Nanobody edits against Porphyromonas thioredoxin

Target, thioredoxin from Porphyromonas: MAFEFTDANFDEHLKSGKAMVVDLWAQWCGPCRMVSPMIDEFAKQYDAEQVLIGKMDVDANTEIPTRYGVISIPTILFIKDGEVVERKVGAQPKDKLKEAIDALISK

Starting nanobody (VHH), numbered sequentially along the chain: QVQLVESGGGLVQAGGSLRLSCAASGFTSSNLVVYWYRQAPGKEREWVAAIDIISGITRYADSVKGRFTISRDNAKNTVYLQMNSLKPEDTAVYYCNVVELPDDVNAYNYWGQGTQVTVSA

Backbone model:
Amino acid sequence: MAFEFTDANFDEHLKSGKAMVVDLWAQWCGPCRMVSPMIDEFAKQYDAEQVLIGKMDVDANTEIPTRYGVISIPTILFIKDGEVVERKVGAQPKDKLKEAIDALISK
Amino acid sequence: QVQLVESGGGLVQAGGSLRLSCAASGFTSSNLVVYWYRQAPGKEREWVAAIDIISGITRYADSVKGRFTISRDNAKNTVYLQMNSLKPEDTAVYYCNVVELPDDVNAYNYWGQGTQVTVSA
């Protein structure tokens, strides 16, 4: 399913330059429940060697959310070559998320 | 040029109060998230509280909820951490961290030098 990003493993993947889609969420976040299944579905549909699609629990991880100034959730970061290329705050329609992922991997 | 100046630390007895200040200048955007972190001797740095300067949304670590309040005075470009009912375990160096998002995509991190808080039993 979707990859589990943590404060401990994030930089390993960031340094690789690989495209990354990071869903920042928490258990108490109602709108996160709308996004989370979409992220799981996309993780199955895309090749992990092309784009690493995963989630980060902000209750368990604070370093990465701080680094990127993420305070409102859900927030989805789209990263390529170690840099954020797009940020989506709040629940998003599935087609908007797919469009962003496709744009990320075409860069 | 960005400058962060922390102040308000000191020695206080358990049950006492302190107010920390983080005065910030030199930012080109008001799209800032301000964090307080702390680090006790021999421990890793831990998050304490956060405030979004535009929206006013605040978040707190469970260990400080109900005792600490983060607030802002935008006219003074200053963020405060009001610390009440202090406990010896609150003893640490407290750091102000500002994350600037000038284009709503890229995040730039700035850290203060820290201010010591010591809570005696």
């Amino acid at each position: 399913m979707a990859f589990e990003f943590t404060d401990a493993n994030f930089d390993e993947h960031l340094k690789s330059g690989k495209a990354m889609v990071v869903d920042l969420w928490a258990q108490w976040c109602g709108p996160c429940r709308m996004v989370s299944p979409m992220i799981d579905e996309f993780a199955k549909q895309y090749d992990a060697e092309q784009v690493l699609i995963g989630k980060m629990d902000v209750d368990a991880n604070t370093e990465i959310p701080t680094r990127y100034g993420v305070i409102s959730i859900p927030t989805i970061l789209f990263i390529k070559d170690g840099e954020v290329v797009e940020r989506k705050v709040g629940a998003q329609p599935k087609d908007k998320l797919k469009e962003a992922i496709d744009a990320l991997i075409s860069k | 040029q960005v400058q962060l100046v922390e102040s308000g630390g000191g020695l206080v007895q358990a049950g006492g109060s302190l107010r920390l200040s983080c005065a910030a200048s030199g930012f080109t955007s008001s799209n800032l998230v301000v964090y307080w972190y702390r680090q006790a001797p021999g421990k890793e740095r831990e998050w304490v509280a956060a405030i979004d300067i535009i929206s006013g949304i605040t978040r707190y670590a469970d260990s400080v909820k109900g005792r600490f309040t983060i607030s802002r005075d935008n006219a003074k470009n200053t963020v405060y951490l009001q610390m009440n009912s202090l406990k010896p375990e609150d003893t640490a160096v407290y750091y102000c961290n500002v994350v600037e998002l000038p284009d709503d995509v890229n995040a730039y991190n700035y850290w203060g030098q820290g201010t010591q808080v010591t809570v005696s039993a």

All structures and effects on binding described here are computational predictions, not measurements.

Step 1. D52E lengthens an acidic CDR2 side chain that rests against the target's I71. The edit is predicted to be tolerated, with essentially no change. E52 keeps both the charge and the I71 contact, so the extra methylene seems to matter little by itself. The starting nanobody remains the working design.

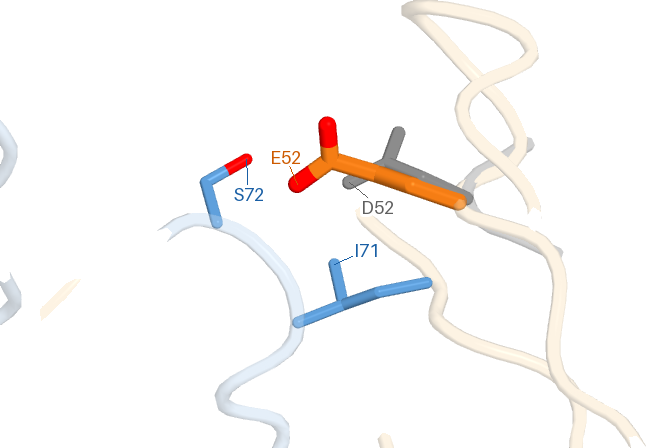
D52E beside target I71 and S72, with the old side chain gray, the new one orange and target residues blue. Each close-up shows one of several predicted models, with close polar atoms joined by dashes; some don't hold up in repeat predictions, and the text doesn't count them.

Step 2. A107G+N109K alters two CDR3 residues: A107 lies against target Y68, and N109 touches target R67 and hydrogen-bonds to its backbone. The result is a large predicted loss, and the pair is dropped. No reliable complex emerges. Glycine gives up a methyl group and loosens the loop, while lysine brings positive charge toward an arginine; either could be responsible.

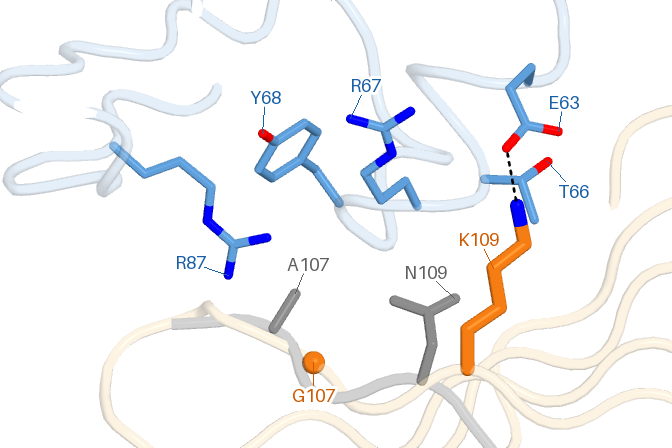
A107G+N109K with target E63, T66, R67, Y68 and R87.

Step 3. D52T puts a neutral, beta-branched residue in place of the aspartate touching target I71. This is predicted to be severely damaging and is not kept. The nanobody has no dependable placement. Since glutamate is tolerated, the lost carboxylate or the new branching is a plausible cause.

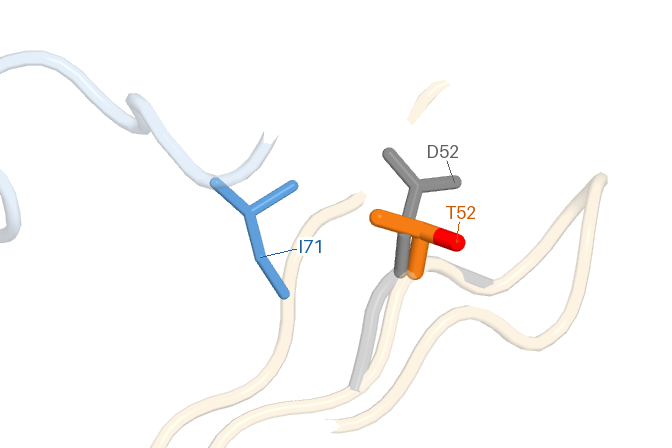
D52T next to target I71.

Step 4. D52E+N97L+L101I+D104N combines the CDR2 glutamate with three CDR3 edits. D52 contacts target I71, N97 grazes target T66, L101 brushes target Y68, G69 and R87, and D104 makes a backbone hydrogen bond with R87. Together they give a predicted gain and become the working design. E52 adds a hydrogen bond to target S72, and I101 settles against G69 and R87. L97 stays marginal, and N104 loses the hydrogen bond. Closer packing at 101 may help, but no edit can be credited individually.

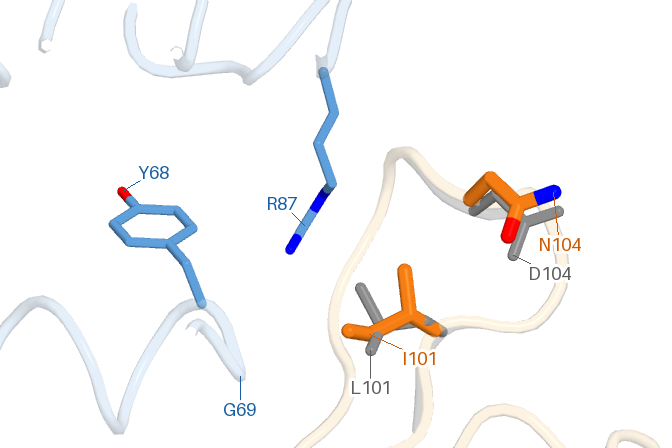
L101I and D104N with target Y68, G69 and R87.

Step 5. Y35L exchanges the CDR1 tyrosine lying on target T66 for an aliphatic side chain. The variant is a much poorer predicted binder and is set aside. With no trustworthy pose to inspect, I can only suggest that leucine's shape or lack of a hydroxyl suits this spot badly.

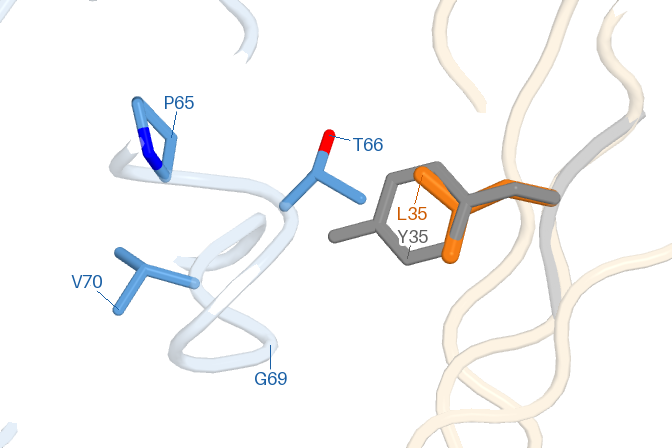
Y35L overlaid on the earlier pose, with target P65, T66, G69 and V70.

Step 6. V33A+N106T trims a CDR1 valine that contacts target G69 and I71, and replaces a CDR3 asparagine that only skims target E83 and V84. The pair is predicted to be advantageous and is carried forward. A33 keeps both contacts, while T106 makes no consistent ones. The binder's Y35 and A50 now reach I71, and its I57 lets go. A smaller residue 33 may let I71 nestle closer, though the two edits are not tested separately.

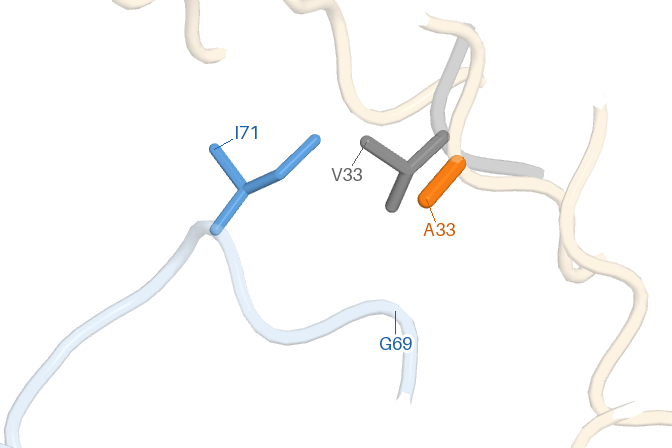
V33A against target G69 and I71.

Step 7. E52N substitutes a shorter, neutral amide for the glutamate that touches target I71 and hydrogen-bonds to S72. A large predicted loss follows, so E52 stays. No convincing complex forms. Asparagine is nearly the shape of the original aspartate, which points to charge as the important property, although no salt bridge is seen to explain why.

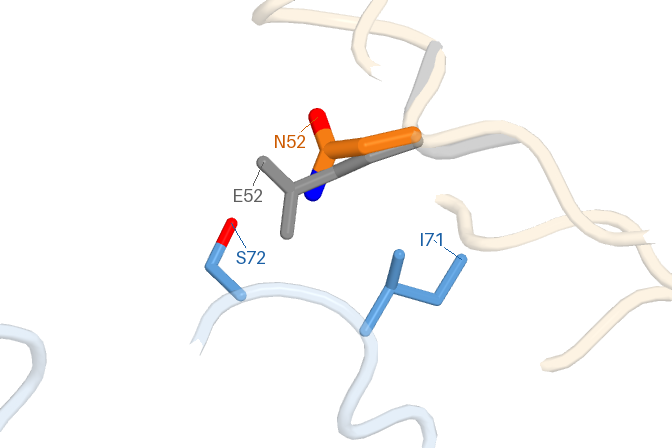
E52N overlaid on the earlier pose, near target I71 and S72.

Step 8. A33M+Y35H+E52M+A107Q touches all three CDRs. On the target, A33 meets G69 and I71, Y35 meets T66 and I71, E52 meets I71 and S72, and A107 meets Y68. The combination is predicted to be highly damaging and is discarded. Its binding mode is uncertain. Enlarging two alanines could crowd the interface, and the acid at 52 is gone again, but these effects cannot be separated.

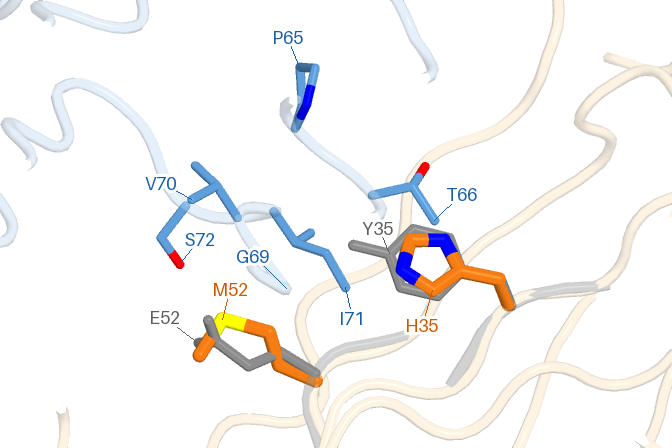
Y35H and E52M overlaid on the earlier pose, with target P65, T66, G69, V70, I71 and S72.

Step 9. I101E introduces a carboxylate where isoleucine sits against target G69 and R87. This makes a far poorer predicted binder, and I101 is retained. Although glutamate could in principle pair with R87, no credible pose appears. The position probably needs nonpolar packing, and burying a charge against G69 would be costly.

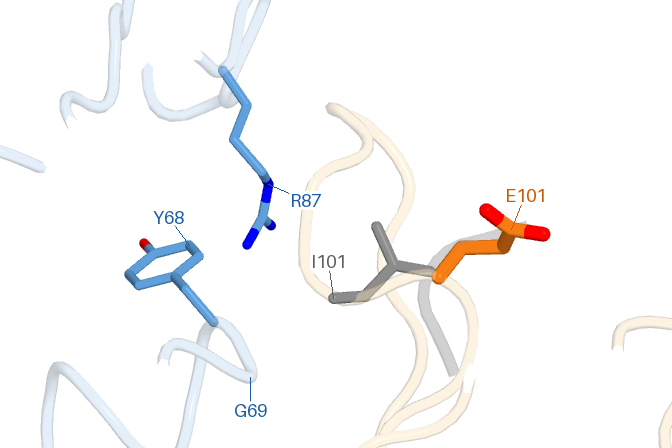
I101E overlaid on the earlier pose, with target Y68, G69 and R87.

Step 10. E52N+R59D+N104M+N109S replaces four binder residues. E52 engages target I71 and S72, R59 touches I71 and forms a salt bridge with target D59, N104 grazes target R87, and N109 hydrogen-bonds to the backbone of target R67. The predicted loss is large, and the set is rejected. The complex is poorly defined. E52N is already damaging alone, and an aspartate at binder position 59 would be expected to repel the target's D59.

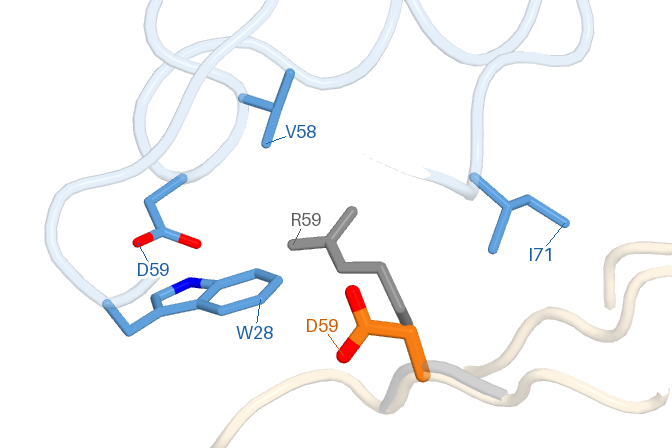
Binder R59D overlaid on the earlier pose, with target W28, V58, D59 and I71.

Step 11. A33Y+A50W+V99Q+I101Y enlarges four nonpolar residues. A33, V99 and I101 all contact target G69; A33 and A50 contact target I71, and I101 also meets R87. The edits are predicted to be strongly damaging and go no further. The nanobody finds no reliable position. Three new aromatic rings probably overfill a region where compact side chains approach the target backbone.

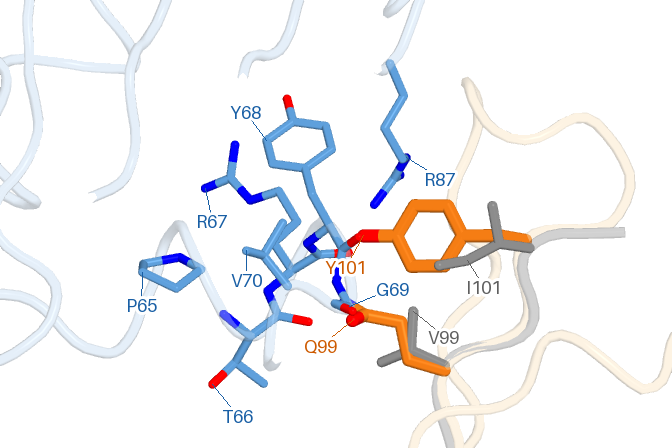
V99Q and I101Y overlaid on the earlier pose, with target P65 through V70 and R87.

Step 12. L97F+I101V enlarges a leucine that scarcely reaches target T66 and shortens the isoleucine on target G69 and R87. The outcome is a large predicted loss, leaving the working design unchanged. F97 does pack against T66, and binder N104 regains a backbone hydrogen bond with R87. However, V101 loses G69, binder V105 loses target E86, and binder N109 loses its bond to target R67. Either edit might shift CDR3 enough to outweigh the new contacts.

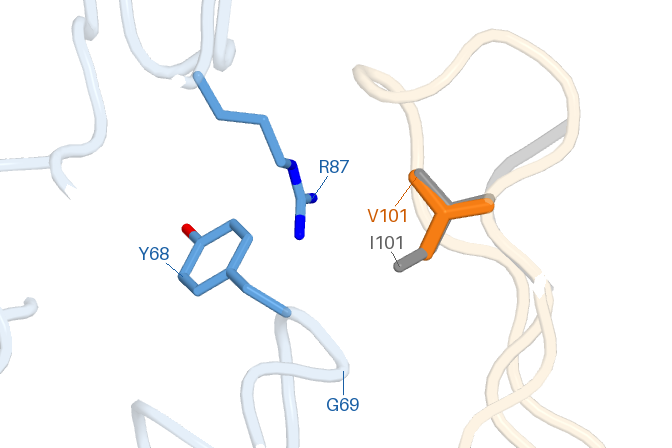
I101V with target Y68, G69 and R87.

Step 13. Y35T places a small hydroxyl-bearing residue where tyrosine contacts target T66 and I71. The variant is a better predicted binder and becomes the working design. T35 keeps T66 but gives up I71, and the hydrogen bond to T66 passes from the binder's framework Y37 to its W47. Threonine may let the framework settle more comfortably. Leucine's predicted loss, albeit in an earlier background, suggests that shrinking the residue is not enough, and that a hydroxyl or this particular shape matters.

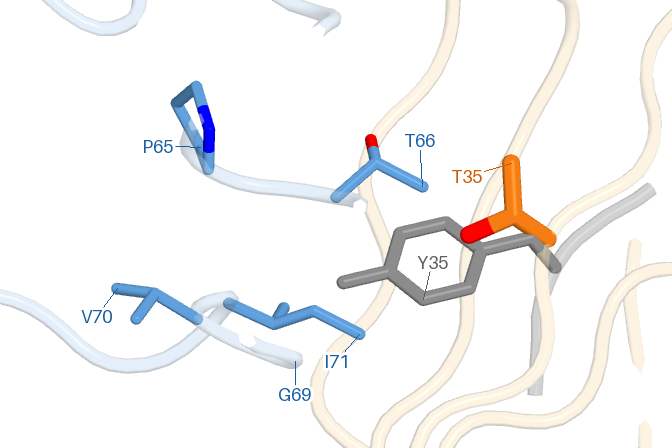
Y35T with target P65, T66, G69, V70 and I71.

Step 14. V105S puts a small polar residue in place of the CDR3 valine that lies along target V84, V85 and E86 and makes a backbone hydrogen bond with R87. It brings a large predicted loss and is not adopted. S105 keeps the hydrogen bond and the V84 contact but loses V85 and E86, while binder N104 moves against R87. Valine's nonpolar cover of this strand appears to matter beyond the backbone bond.

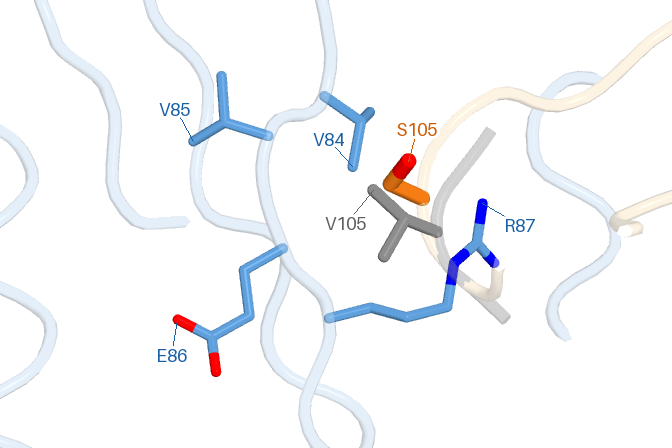
V105S along target V84, V85, E86 and R87.

Step 15. I57Y+V99E+N104Q+V105D alters I57, now back against target I71; V99, on target G69; N104, at the edge of target R87; and V105, on the target's V84–R87 strand. The result is a much poorer predicted binder, also discarded. No dependable complex is obtained. Two packing valines become acids, one of them near target E86, which is a likely but unisolated cause.

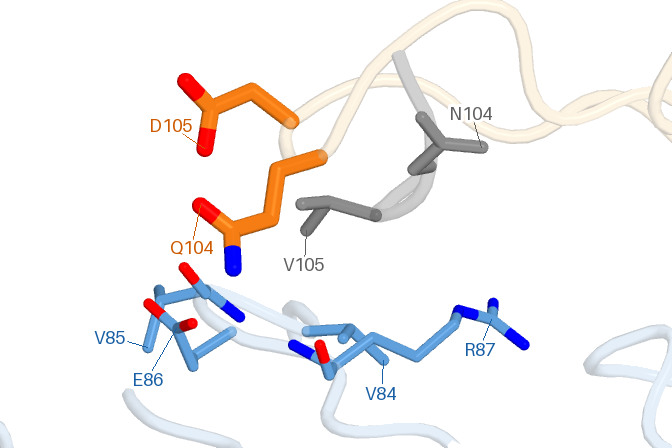
N104Q and V105D overlaid on the earlier pose, with target V84 through R87.

Step 16. R59N replaces the CDR2 arginine that forms a salt bridge with target D59 and hydrogen-bonds to the backbone of target V58. This is predicted to be severely damaging, so R59 stays. The pose becomes unreliable, plausibly because asparagine has neither the charge nor the reach to maintain those interactions.

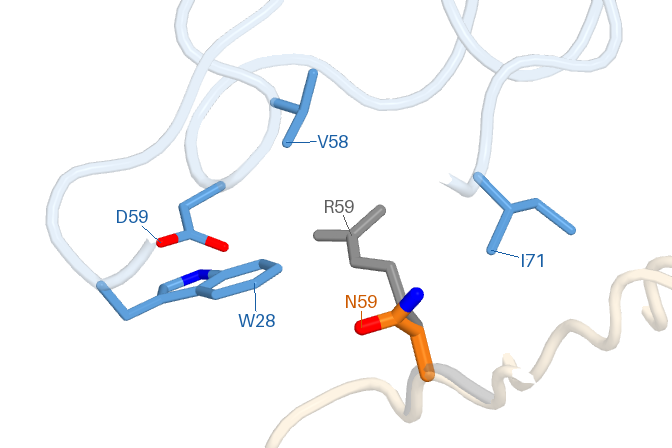
Binder R59N overlaid on the earlier pose, with target W28, V58, D59 and I71.

The best design is the one from step 13, carrying V33A+Y35T+D52E+N97L+L101I+D104N+N106T. It is a far better predicted binder than the start, with a confidently modelled interface.

Final sequence: QVQLVESGGGLVQAGGSLRLSCAASGFTSSNLAVTWYRQAPGKEREWVAAIEIISGITRYADSVKGRFTISRDNAKNTVYLQMNSLKPEDTAVYYCLVVEIPDNVTAYNYWGQGTQVTVSA

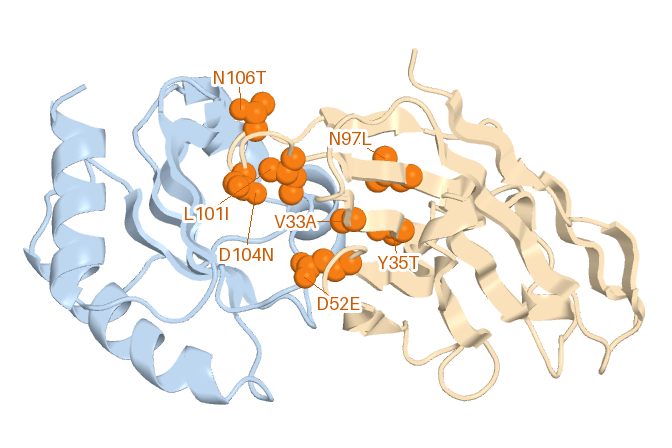
The final complex, with the target pale blue, the binder pale orange and side chains that differ from the start as orange spheres.

Against this target, the predictions favor compact nonpolar side chains around the G69–I71 loop, supplied by binder A33, A50, I57, V99 and I101. They also favor valine at binder position 105, covering the target's V84–R87 strand. The target's T62–Y68 helix is met by binder T35, Y37, W47, A107 and N109, with framework R45 forming a salt bridge to target E63. At binder position 35, threonine is preferred to tyrosine, and leucine fares badly.

Two binder charges appear important: an acid at 52, beside target I71 and S72, and arginine at 59, opposite target D59. The predictions argue against neutralizing either, and against putting an acid at 101 or a small polar residue at 105. Bulky residues around target G69 and I71 also look unfavorable, though that evidence comes only from combined edits.